The target is a host attachment protein from Hyphomonadaceae.

Target sequence: MHLRNGDWVVVCDGGKYVVYENQGDTDRLDLRIVSFDDHVNPPTHEQGTDKPGRFKSPDGQTSSAENTDWHEQEEKRFIGALAKQMDGWATAEPGRRFVLVADPRSMGTLRQSLNEHTLSRIEQTVTGDHAHRTVTEIEALINRT

Starting antibody Fv, with VH and VL each numbered sequentially: VH: QVQLQESGPGLVKPSETLSLTCTVSGFSVSGYNGHWVRQAPGKGLEWLGVILVDGTTLYNTPFTSRLTISVDTSKNQFSLKLSSVTAADTAVYYCARLSNYPETHWGQGTLVTVSS VL: EIVLTQSPDFQSVTPKEKVTITCRASQSVSIFLHWYQQKPDQSPKLLIKHATTLESGIPSRFSGSGSGTDFTLTINSLEAEDAATYYCQQNFGARYTFGQGTKLEIK

All structures and binding outcomes here are computed predictions, not experimental measurements.

## Round 1: VH 28 and 99

Swapping VH S28->L and VH S99->N is predicted to diminish binding. VH S99 hydrogen-bonds to the backbone of target D38, whereas asparagine only rests against D38 and H39. VH 28 makes no steady contact either way, so the lost bond is the likelier cause. The starting design remains the baseline.

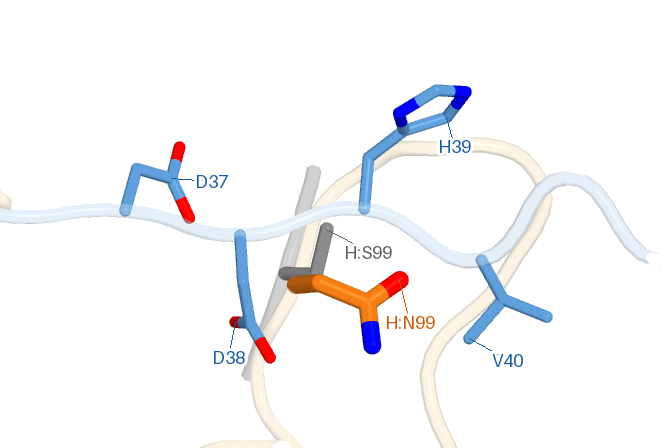
VH S99->N beside target D37 to V40, with the old side chain gray, the new one orange and target residues blue. Dashes in these pictures mark polar contacts in a single prediction; only those that persist from model to model count as bonds in the text.

## Round 2: VH 53 and 104

VH V53->T with VH T104->M is predicted to boost binding, and both join the baseline. Threonine is about valine's size but carries a hydroxyl, turning a packing contact with target K16 into a hydrogen bond. Elsewhere, VH R97 gains a salt bridge to target D38. VH 104 stays off the target, though an indirect contribution is possible.

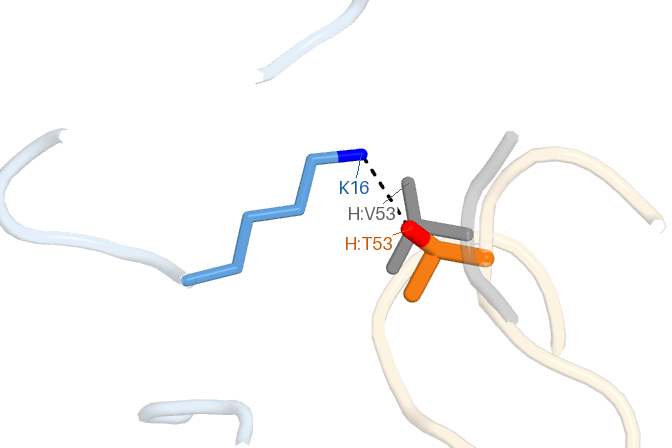
VH V53->T next to target K16.

## Round 3: VH 54 and VL 92

Together, VH D54->T and VL F92->N are predicted to be helpful, and both are kept. VH D54 only grazes target R133 to V135, while threonine settles against H132. VL N92 trades phenylalanine's packing on target Q85, G88 and W89 for side-chain hydrogen bonds to Q85 and W89. Either swap may explain the gain, which comes despite VH T53 losing its bond to target K16.

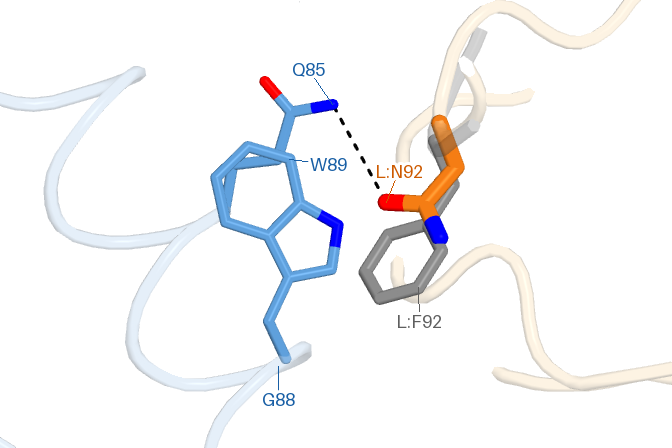
VL F92->N with target Q85, G88 and W89.

## Round 4: VH 32 and 54, VL 32

The combination of VH Y32->A, VH T54->D and VL F32->Y is predicted to be harmful, so the baseline stands. VH 32 has little contact before or after. Aspartate moves the VH 54 contact from target H132 to T134, and VL Y32 keeps target Q85 but loses K84. VH N33 and VH R97 also lose hydrogen bonds to target D38, leaving several possible causes.

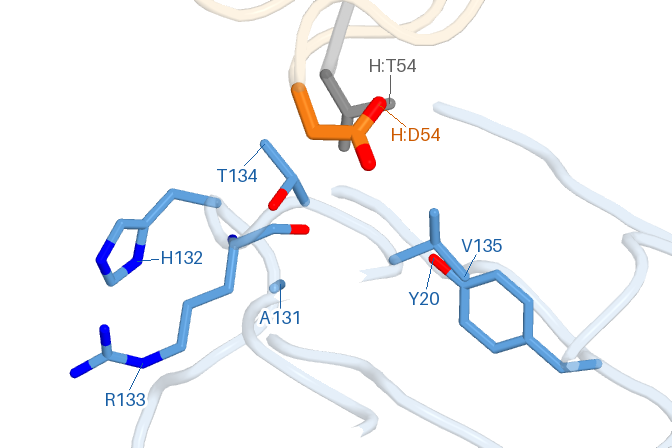
VH T54->D near target H132, R133 and T134.

## Round 5: VH 32 and 97, VL 91

Predicted binding diminishes with VH Y32->E, VH R97->Y and VL N91->S, and none is kept. Tyrosine gives up the salt bridge from VH R97 to target D38. VH E32 reaches target H39 and V40 but brings a negative charge close to D38, plausibly a poor trade with the arginine gone. VL S91 also lacks the earlier backbone hydrogen bond to target Q85.

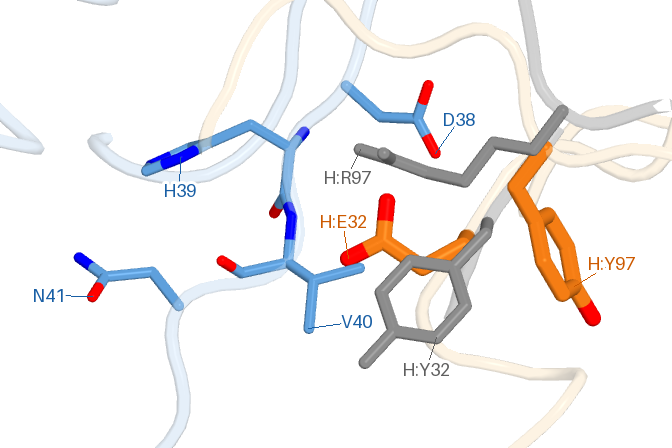
VH Y32->E and VH R97->Y beside target D38, H39 and V40.

## Round 6: VH 32, VL 94 and 96

VH Y32->R, VL A94->Y and VL Y96->S are predicted to be harmful as a set and are dropped. VH 32 stays peripheral, and VL 94 retains its backbone hydrogen bond to target V34. The clearest local loss is at VL 96, where serine seems too short to replace tyrosine's ring against target F36.

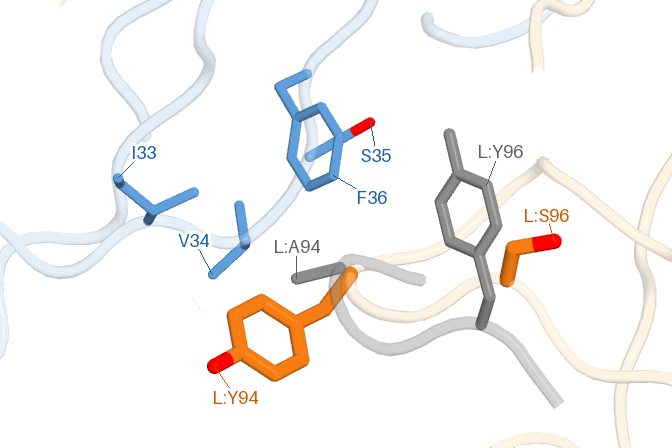
VL A94->Y and VL Y96->S along target I33 to F36.

## Round 7: VH 32 and 54

Pairing VH Y32->A with VH T54->D is predicted to diminish binding, leaving the baseline unchanged. Round 4's decline therefore does not require VL F32->Y. Aspartate again exchanges target H132 for T134, while VH 32 remains marginal. With round 3, this suggests that threonine suits VH 54 better, although neither swap is tested alone.

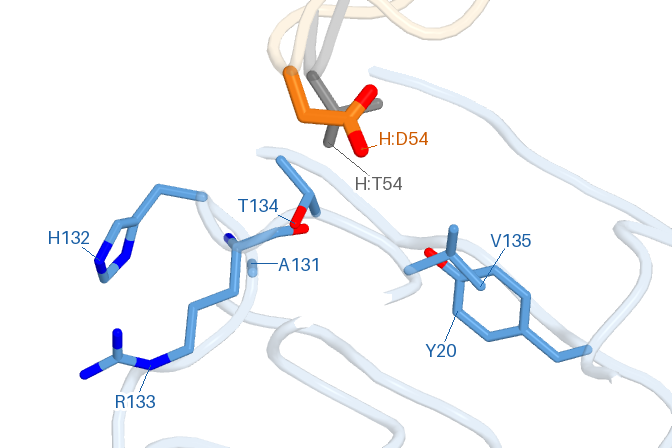
VH T54->D with target Y20 and A131 to V135.

## Round 8: VH 35 and 102, VL 96

VH H35->L, VH P102->I and VL Y96->F are predicted to diminish binding sharply, and the set is discarded. VL F96 still lies against target F36, but VH 35 loses that ring and VH 102 loses target V40. The binder shifts, and VH N33 lets go of target D38. Replacing a flat histidine and a rigid proline with branched side chains may disturb the fit.

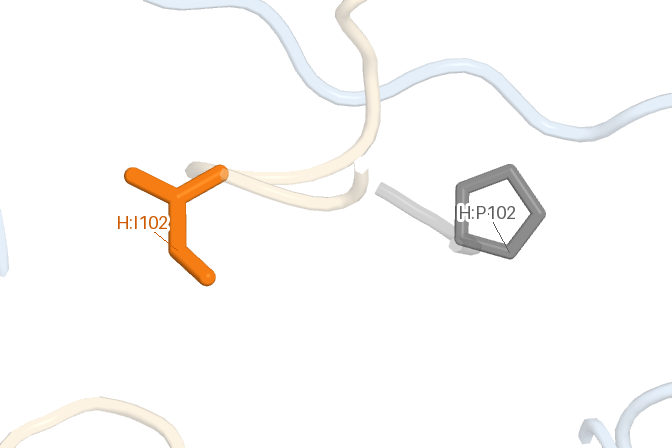
VH P102->I, with the old binder laid onto the new pose and no target residue close enough to draw.

## Round 9: VH 54 and VL 32

The swaps VH T54->S and VL F32->Y are predicted to be harmless but no improvement, so the baseline holds. Lacking threonine's methyl group, VH S54 only brushes target H132, and VL Y32 again loses target K84. New contacts between VH N100 and target D37 may offset these losses.

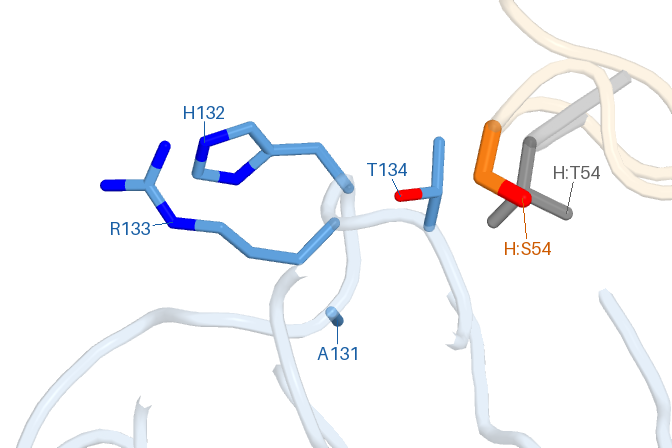
VH T54->S beside target A131 to T134.

## Round 10: VH 52 and 58

A large drop in predicted binding follows VH L52->D and VH L58->V, and neither is retained. VH L52 sits against target V18 and F36, a hydrophobic patch that aspartate hardly reaches. Putting a charge by this nonpolar surface is probably the main cost, since VH V58 actually firms up a faint contact with target I33.

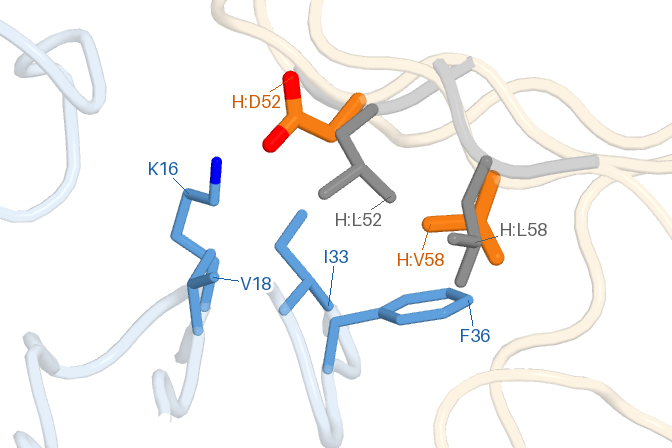
VH L52->D and VH L58->V with target K16, V18, I33 and F36.

## Round 11: VL 92 and 94

VL N92->H plus VL A94->M is predicted to be very harmful, and the baseline stays. VL H92 bonds to target W89 but no longer to Q85, while VL M94 preserves alanine's contacts with target I33 and V34. Farther away, VH R97 loses its salt bridge to target D38, so the damage may extend across the interface.

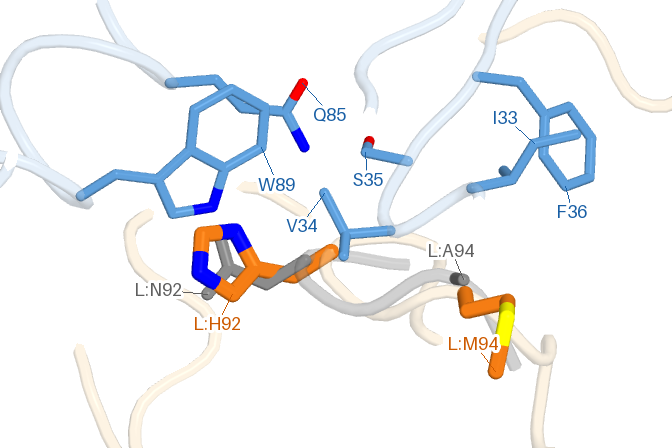
VL N92->H and VL A94->M near target I33, V34, Q85 and W89.

## Round 12: VH 35 and VL 92

Binding is predicted to diminish with VH H35->F and VL N92->Y, so both are set aside. VH F35 maintains contact with target F36. VL Y92 leans on target W89 and keeps its backbone bond to Q85, but lacks asparagine's side-chain hydrogen bonds. As in rounds 3 and 11, a small amide appears preferable to a ring here.

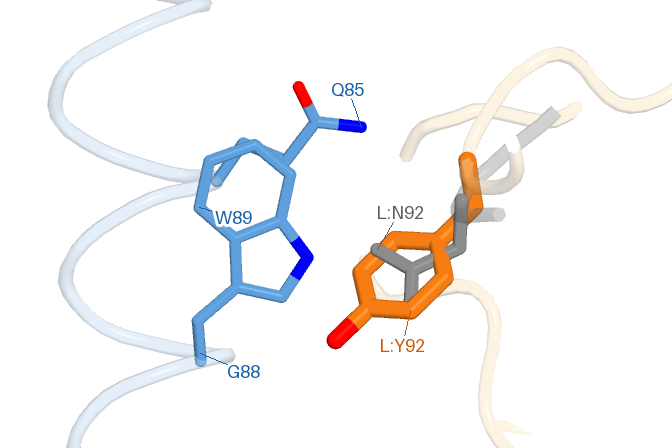
VL N92->Y beside target Q85, G88 and W89.

## Round 13: VH 99 and 102, VL 32

VH S99->A, VH P102->D and VL F32->Y are predicted to boost binding, and all enter the baseline. VH A99 gives up hydrogen bonds to target D37 and D38, though VH N100 now bonds to D37. Where proline simply touched target V40, VH D102 hydrogen-bonds to H39 and the V40 backbone, which may outweigh its closeness to negatively charged D38. VL Y32 keeps only target Q85. Having also appeared in neutral and harmful sets, it is a less likely driver.

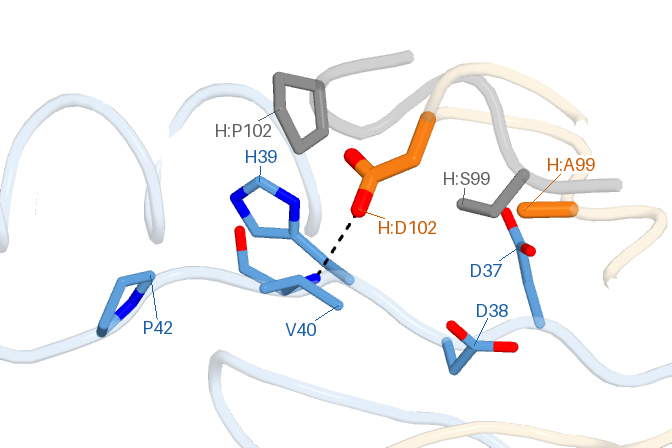
VH P102->D and VH S99->A with target D37 to V40.

## Round 14: VH 35 and 97

Combining VH H35->M and VH R97->Y is predicted to diminish binding greatly, and neither carries forward. VH M35 still meets target F36, but VH Y97 loses both the salt bridge to target D38 and the contact with V40, and the binder changes position. Together with round 5, this points to a need for arginine's charge and reach.

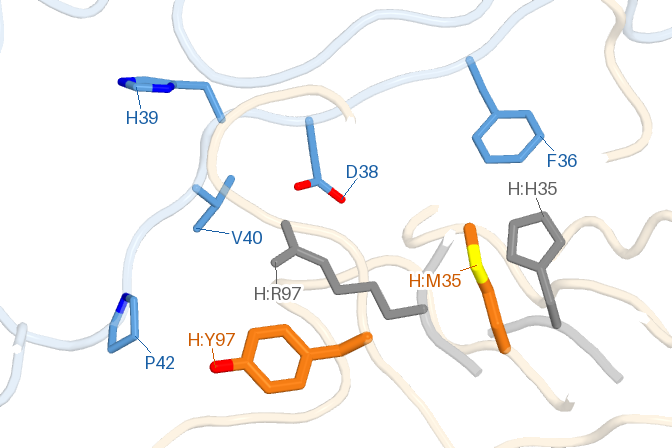
VH R97->Y and VH H35->M near target F36, D38, V40 and P42.

## Round 15: VH 31, 54 and 58

VH G31->N, VH T54->W and VH L58->I are predicted to be harmful and are not adopted. VH 31 stays at the fringe, while VH I58 closes on target I33 and F36. VH W54 keeps target H132 and trades R133 for K16 and V18, which lose their contacts with VH T53 and VH L52. The bulky ring may be displacing useful neighbors.

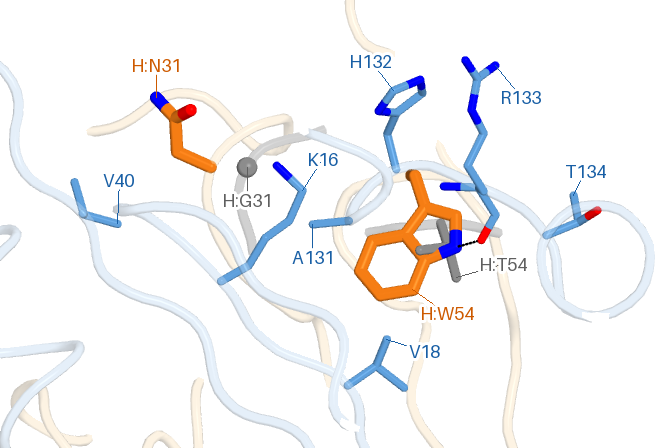
VH T54->W and VH G31->N with target K16, V18, V40 and H132.

## The best design

The round 13 design is the best overall and is predicted to bind far better than the start. It carries VH V53->T, D54->T, S99->A, P102->D and T104->M, along with VL F32->Y and F92->N.

Final sequence: VH: QVQLQESGPGLVKPSETLSLTCTVSGFSVSGYNGHWVRQAPGKGLEWLGVILTTGTTLYNTPFTSRLTISVDTSKNQFSLKLSSVTAADTAVYYCARLANYDEMHWGQGTLVTVSS VL: EIVLTQSPDFQSVTPKEKVTITCRASQSVSIYLHWYQQKPDQSPKLLIKHATTLESGIPSRFSGSGSGTDFTLTINSLEAEDAATYYCQQNNGARYTFGQGTKLEIK

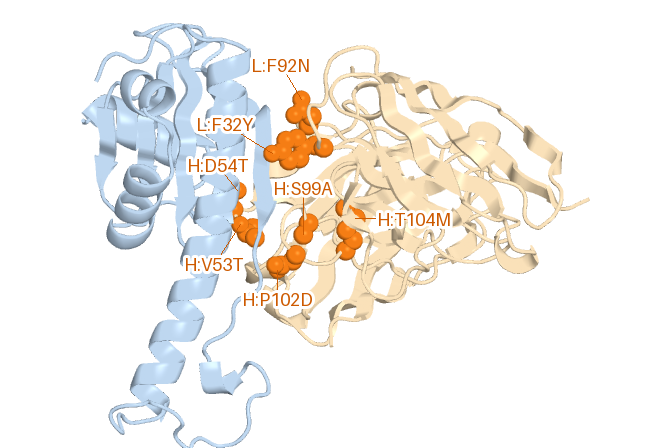
The final complex, with the target pale blue, the binder pale orange and side chains that differ from the start as orange spheres.

## What this target wants

The predictions favor hydrophobic packing around target V18 and F36. VH L52 touches both, and VH H35, VH V50 and VL Y96 also meet F36. Nearby, VL A94 pairs its backbone with that of target V34.

Along target D37 to V40, they favor polar partners: VH R97 and VH N33 for D38, VH N100 for D37, and VH D102 for H39 and the V40 backbone. The aromatic VH Y101 extends the interface to target E74, R77, F78 and A81.

Small polar residues appear to suit VH 53 and 54, facing target K16 and H132. Asparagine is also favored at VL 92, although its bonds to target Q85 and W89 are not among the final design's steady contacts.

The predictions argue against a charge at VH 52, loss of VH R97 or the VL 96 ring, aspartate or tryptophan at VH 54, and rings at VL 92. Every set that replaces VH H35 also fares worse. Because the swaps come in groups, each single-position preference remains an inference.